# Reading the interface of a minibinder for an NTF2 family protein

The target is a nuclear transport factor 2 (NTF2) family protein, or possibly one domain of it. Its binding site spans helices, strands and loops, and mixes hydrophobic, polar and acidic residues.

Target sequence: MRHDTYQKIIENYIDAYNSFDIDRMLLDMHDDIKFENTSNGEINLTTNGIAELRNQAELARHLFRERKQTITGIKFNADQVEVKIDYYGILAVDFSDELKTGDVIELKGSSIFRFKDNKIIELKDIG

The starting binder is a helical protein of 65 residues: FDEEFIKERISLLRSPFAPSAFFYQYKEFLEKAYEEYAGDEEMQKLIQRFLNGVSAIIEEVEKEA

Structure prediction before any mutation:
Amino acid sequence: MRHDTYQKIIENYIDAYNSFDIDRMLLDMHDDIKFENTSNGEINLTTNGIAELRNQAELARHLFRERKQTITGIKFNADQVEVKIDYYGILAVDFSDELKTGDVIELKGSSIFRFKDNKIIELKDIG
Amino acid sequence: FDEEFIKERISLLRSPFAPSAFFYQYKEFLEKAYEEYAGDEEMQKLIQRFLNGVSAIIEEVEKEA
């Protein structure tokens, strides 16, 4: 029902990310979207509004030769959805002796989506 | 010298919207490490090579944005 709509929006967003399709990634996002990323329990990036989010997505796509998020769990709570993510990526850039072009990165994390009017209005990436 | 930094911040790379923050933070870390290894020419040369690489990535990313 409503949660089915949320799940479809999230699945489209994930598929768009995996396809490097930035327009589709942002299709169901609210213009006033607030994004934050947390690593090791600390917020280390925030953006406000769709324009800032698009700019970050454009910057990010040049860093990977391949990238794939896979949903491994989903939990609904009113207007929020938490998904568990397995990440796989292949770097397109060198930035250390241990992280080079062609290296495979495998990570686990979660993302929390909050919805308003069937659009994503808050996104928290947690690693 | 950078293993703990990478370990603590690698998750930035998996976010669709945060990877650029990794490179800006790594550049700052390398600049600090360069000064911390004053007197160790071999380490400073290695750090400078990494710093040059990261700076080129940032320049390319900023030009594309």

All structures and outcomes here come from computational predictions of the complex, not from measurements. Each trial mutates the parent sequence, meaning the best binder so far. Residues belong to the binder unless marked as the target's.

## Trial 1: Phe17Gly

Phe17 reaches from a loop into a pocket lined by target Tyr13, Phe35, Leu53 and other hydrophobic residues. If we make Phe17Gly, do we lose affinity?

Result: Yes, predicted affinity falls, and no reliable pose emerges. Glycine probably leaves the pocket empty, and Phe17 stays.

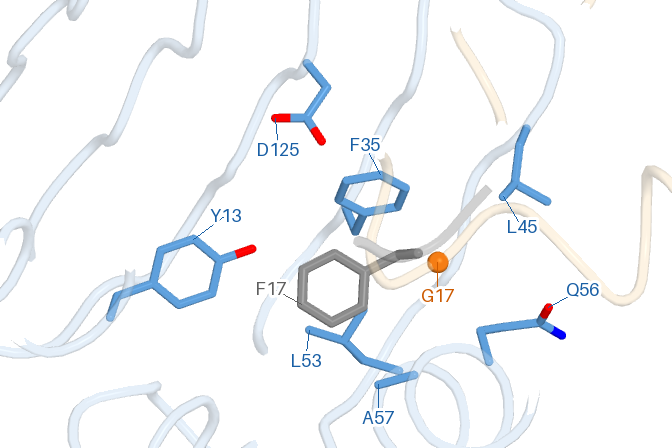
Phe17Gly, with the old side chain in gray, the new residue in orange and target residues, including Tyr13, Phe35 and Leu53, in blue. Only one of the repeated predictions is pictured each time, with dashes for its possible hydrogen bonds; the text goes by what most predictions agree on, which may be fewer bonds.

## Trial 2: Leu12Met + Phe23Leu + Glu64Leu

Leu12 in helix 1 touches target Asn44, Phe23 in helix 2 meets target Leu63 and Phe95, and Glu64 in helix 3 hydrogen-bonds to target His62. Would this variant bind less well than the parent sequence?

Result: No, it is predicted to bind far better and becomes the parent sequence. The new residues keep the same partners, although Leu64 packs without the glutamate's hydrogen bond. Elsewhere, Pro19 reaches target Phe95 and Gln25 bonds to the backbone of target Asn44. Better packing is plausible, but no single mutation can take the credit.

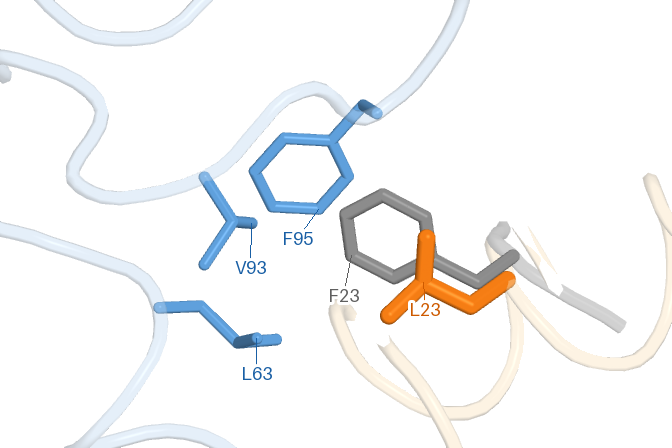
Phe23Leu with target Leu63, Val93 and Phe95.

## Trial 3: Phe22Tyr

Phe22 in helix 2 rests against target Phe95. Does Phe22Tyr leave binding intact?

Result: Yes, modelled binding is essentially untouched. Tyrosine keeps the contact, and its hydroxyl appears to add little. Phe22 stays.

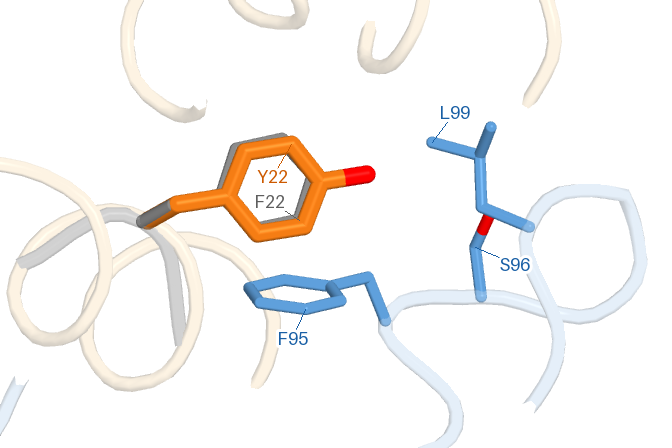
Phe22Tyr with target Phe95, Ser96 and Leu99.

## Trial 4: Asp2His + Arg14Leu + Pro16Trp

In helix 1, Asp2 lies near the like-charged target Glu98, while Arg14 lies against target Tyr87 and hydrogen-bonds to the target backbone at Ser110 and Ile126. Loop residue Pro16 touches target Tyr17. If we mutate all three, do we lose affinity?

Result: Yes, predicted affinity falls sharply, and the set is dropped. Lost hydrogen bonds or tryptophan's bulk could be responsible, but there is no dependable structure to consult.

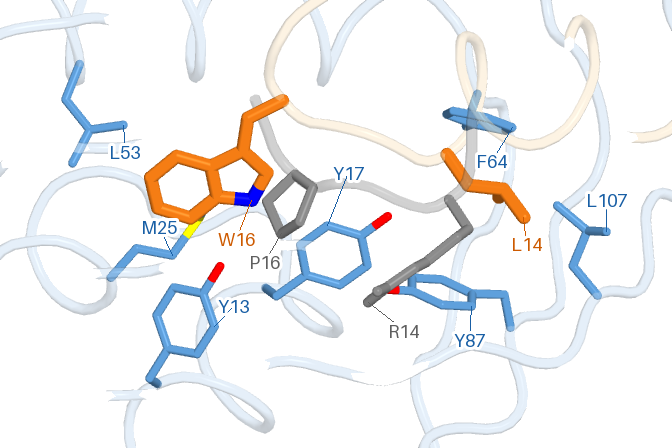
Arg14Leu + Pro16Trp with target Tyr17, Tyr87 and Leu107.

## Trial 5: Ser15Tyr

Ser15 in the loop hydrogen-bonds to target Asp125. Would Ser15Tyr bind less well than the parent sequence?

Result: Yes, far less well in the prediction, which cannot place the binder reliably. The ring is probably too large for a spot where serine's hydroxyl fits. Ser15 stays.

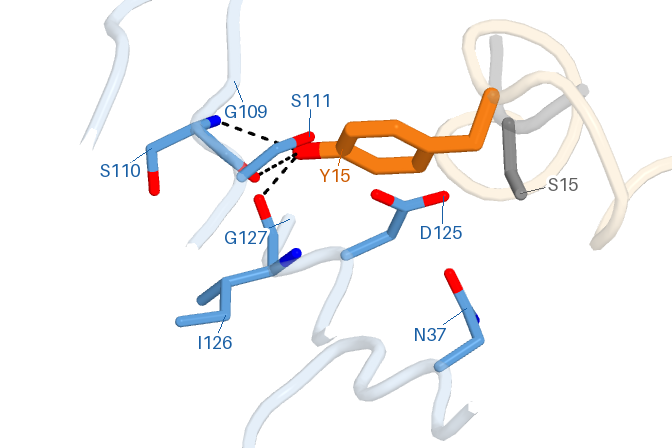
Ser15Tyr with target Asn37, Ser111 and Asp125.

## Trial 6: Met12Val

Met12 lies against target Asn44. Does Met12Val leave binding intact?

Result: No, it severely impairs predicted binding, so Met12 stays. Valine only grazes target Asn37, Ser39 and Asn44, and Pro19 loses target Phe95. This short, branched side chain seems to lack the reach of methionine or leucine.

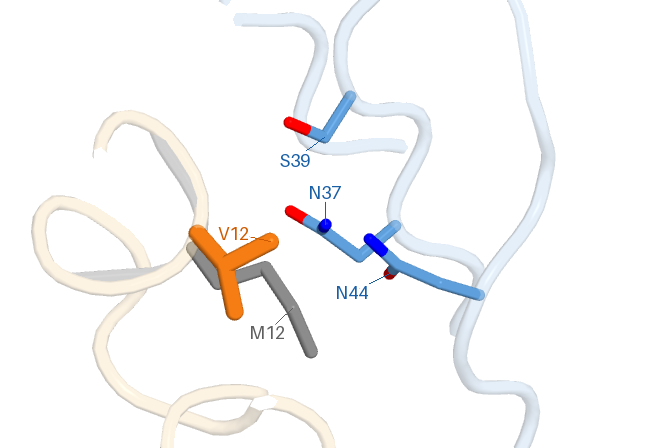
Met12Val with target Asn37, Ser39 and Asn44.

## Trial 7: Ile57Thr

Ile57 in helix 3 contacts Val93 in a target loop. If we make Ile57Thr, do we lose affinity?

Result: No, we gain predicted affinity, and Thr57 is carried forward. It keeps that contact and adds a hydrogen bond to the backbone of target Asp94. Having both a methyl and a hydroxyl likely suits this partly polar surface.

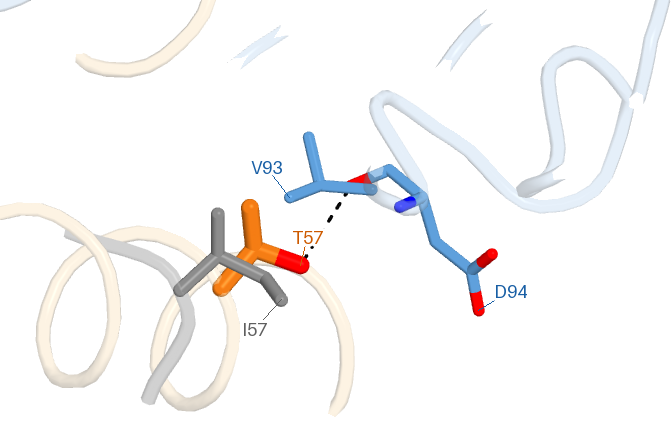
Ile57Thr with target Val93 and Asp94.

## Trial 8: Ala18Met + Arg49Asp + Val54Met

Ala18 in helix 2 touches target Asn37. In helix 3, Arg49 forms a salt bridge with target Asp97, and Val54 brushes target Phe95. Would this variant bind less well than the parent sequence?

Result: Yes, it is predicted to bind far less well and is set aside, with no trustworthy pose. Crowding at position 18 or repulsion between Asp49 and target Asp97 might contribute, but neither is tested alone.

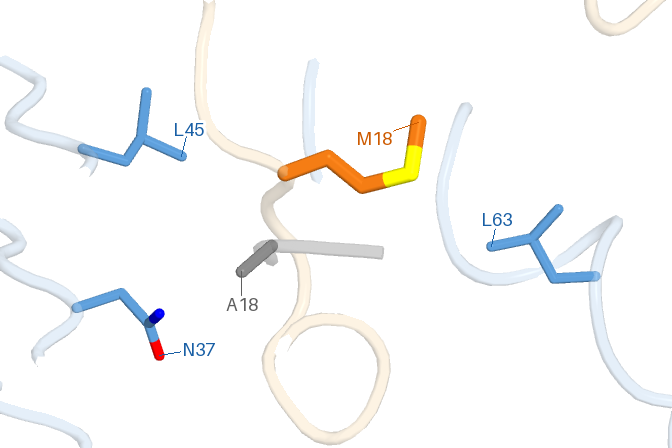
Ala18Met with target Asn37, Leu45 and Leu63.

## Trial 9: Phe50Lys

Phe50 in helix 3 leans on target Asp97. Does Phe50Lys leave binding intact?

Result: Yes, and it improves predicted binding, so Lys50 joins the parent sequence. It forms salt bridges with target Asp97 and Glu98. A positive charge probably complements this acidic loop better than an aromatic ring.

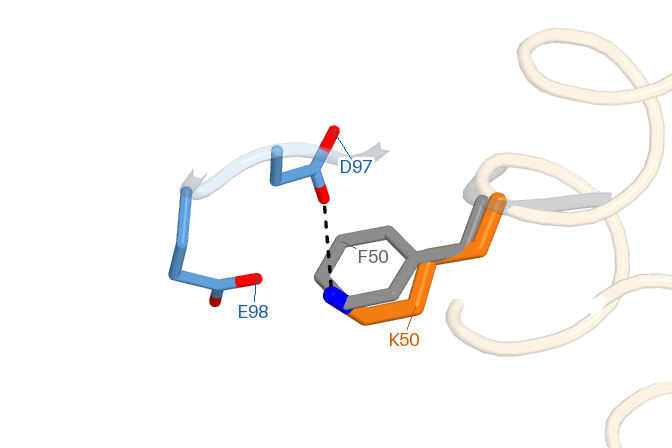
Phe50Lys with target Asp97 and Glu98.

## Trial 10: Leu13Arg

Leu13 in helix 1 sits against target Phe95. If we make Leu13Arg, do we lose affinity?

Result: Yes, computed affinity drops steeply, and the pose becomes uncertain. Arginine would likely bury a charge among hydrophobic target residues. Leu13 stays.

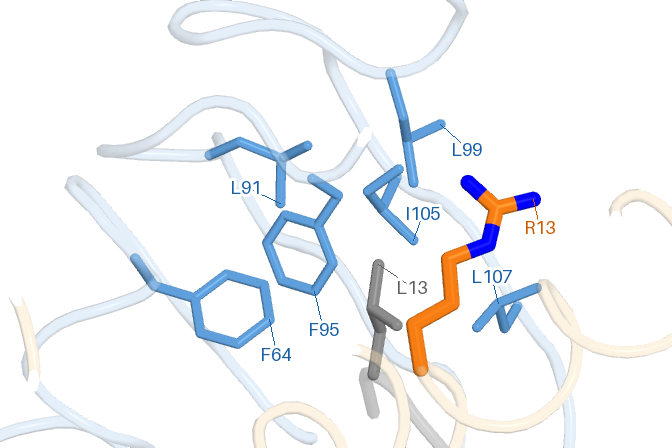
Leu13Arg with target Leu91, Phe95 and Leu107.

## Trial 11: Arg14Lys

Arg14 runs along target Tyr87 and Leu107 and hydrogen-bonds to target Ser110, Ser111 and Ile126. Would Arg14Lys bind less well than the parent sequence?

Result: No, it is expected to bind about as well, and Arg14 stays. Lysine retains much of the packing and the bond to the backbone of target Ile126, suggesting that either long, positive side chain can serve.

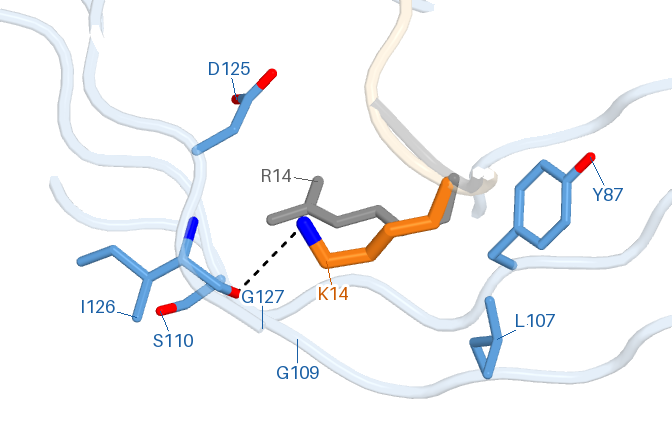
Arg14Lys with target Tyr87, Leu107 and Ile126.

## Trial 12: Thr57Asn

Thr57 touches target Val93 and bonds to the backbone of target Asp94. Does Thr57Asn leave binding intact?

Result: No, it impairs modelled binding, so Thr57 stays. Asparagine keeps the hydrogen bond but loses the packing. Isoleucine offers only the packing, so threonine's advantage probably lies in supplying both.

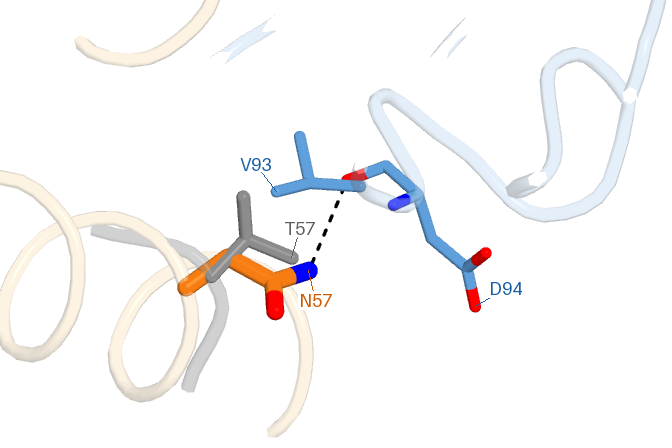
Thr57Asn with target Val93 and Asp94.

## Trial 13: Arg49Lys

Arg49 pairs with target Asp97. If we make Arg49Lys, do we lose affinity?

Result: No, predicted affinity is kept, although Lys49 finds no lasting partner. The salt bridge may be dispensable because Lys50 already engages that acidic loop. The parent sequence retains Arg49.

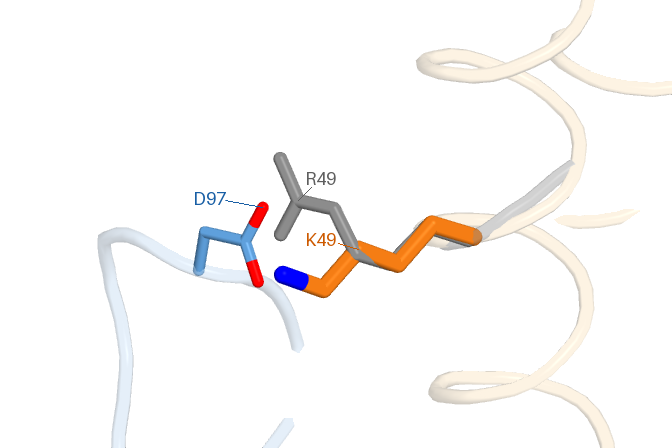
Arg49Lys with target Asp97.

## Trial 14: Ala18Tyr + Phe22Ile + Ala65Leu

Ala18 touches target Asn37, Phe22 meets target Phe95, and the terminal Ala65 rests on target Leu59. Would this variant bind less well than the parent sequence?

Result: Yes, it is predicted to bind far less well and is dropped. Tyr18 adds target Phe35 and Leu45, Ile22 keeps its partner, and Leu65 adds target Glu58. However, Arg14 loses target Leu107 and Pro19 loses target Phe95. Extra bulk may shift the binder, though no single mutation can be blamed.

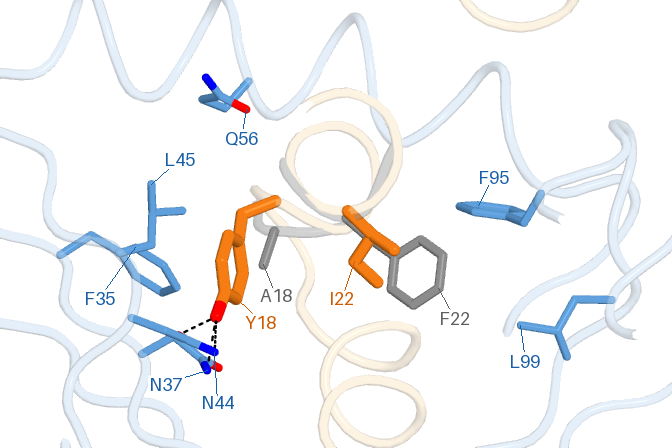
Ala18Tyr + Phe22Ile with target Phe35, Asn37, Leu45 and Phe95.

## Trial 15: Ser11Gln + Arg14Lys + Phe17Gly

Ser11 in helix 1 hydrogen-bonds to target Ser39, Arg14 bonds to the target's strands, and Phe17 fills the hydrophobic pocket. Does this combination leave binding intact?

Result: No, it greatly impairs predicted binding and is not kept. Gln11 bonds instead to the backbone of target Lys108, Lys14 loses much of the arginine's packing, and Gly17 scarcely reaches the pocket. The vacated pocket probably explains part of the loss.

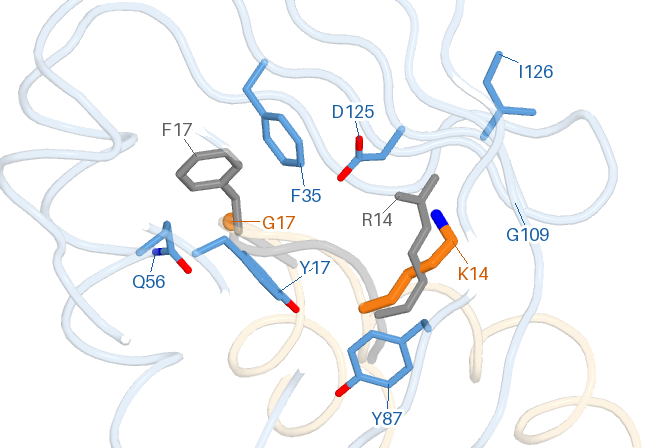
Arg14Lys + Phe17Gly with target Tyr17, Phe35 and Tyr87.

## Trial 16: Phe17Gly

In the current parent sequence, Phe17 still nestles among target Tyr13, Phe35 and Leu53. If we make Phe17Gly alone here, do we lose affinity?

Result: Yes, predicted affinity falls, and Phe17 stays. Glycine merely skims target Phe35, Leu45, Leu53 and Gln56, and Pro16 loses target Tyr17. The larger loss in trial 15 suggests an added cost from its other mutations, even though Arg14Lys alone is tolerated.

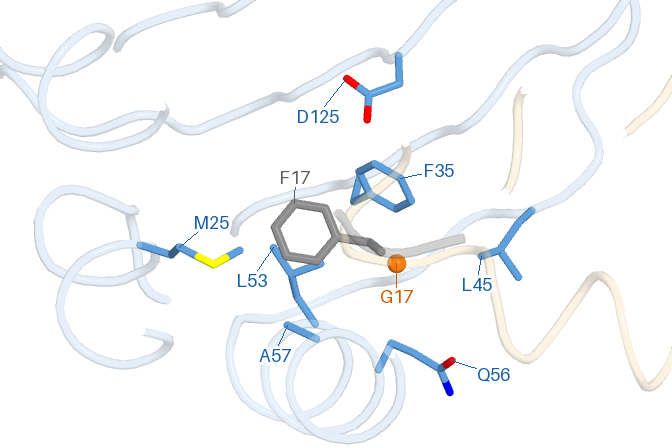
Phe17Gly with target Phe35, Leu45, Leu53 and Gln56.

## What this target wants from a binder

The best design, from trial 9, carries Leu12Met + Phe23Leu + Phe50Lys + Ile57Thr + Glu64Leu. It is predicted to bind far better than the start, with a confidently modelled interface.

Final sequence: FDEEFIKERISMLRSPFAPSAFLYQYKEFLEKAYEEYAGDEEMQKLIQRKLNGVSATIEEVEKLA

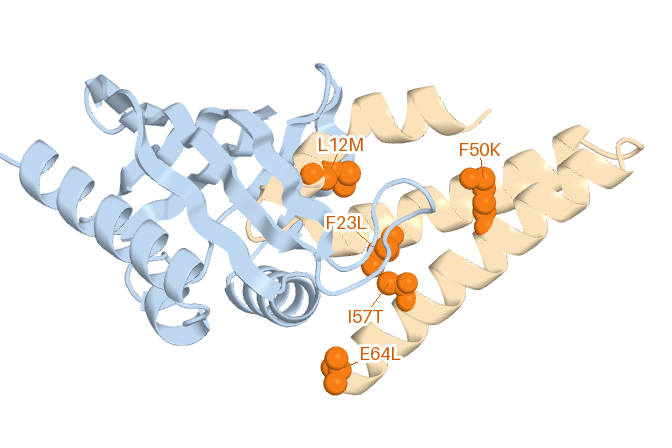
The final complex, with the target in pale blue, the binder in pale orange and side chains that differ from the start as orange spheres.

The predictions favor an interface centered on helix 1 and the following loop. Phe17 fills the hydrophobic pocket, a small Ser15 bonds to target Asp125, and arginine or lysine at position 14 lies along the target's strands. Beside them, nonpolar Leu13 meets target Phe95 and a long Met12 reaches target Asn44.

On helix 3, they favor lysine at position 50, facing target Asp97 and Glu98, and threonine at 57 for both packing and hydrogen bonding. Leucines at 23 and 64 are supported only as a group with Met12. Position 22 accepts phenylalanine or tyrosine, and 49 accepts arginine or lysine.

The predictions argue against glycine at 17, tyrosine at 15, arginine at 13, valine at 12 and asparagine at 57. Large residues at 16 and 18, leucine at 14 and aspartate at 49 also look risky, though that evidence comes only from combined mutations.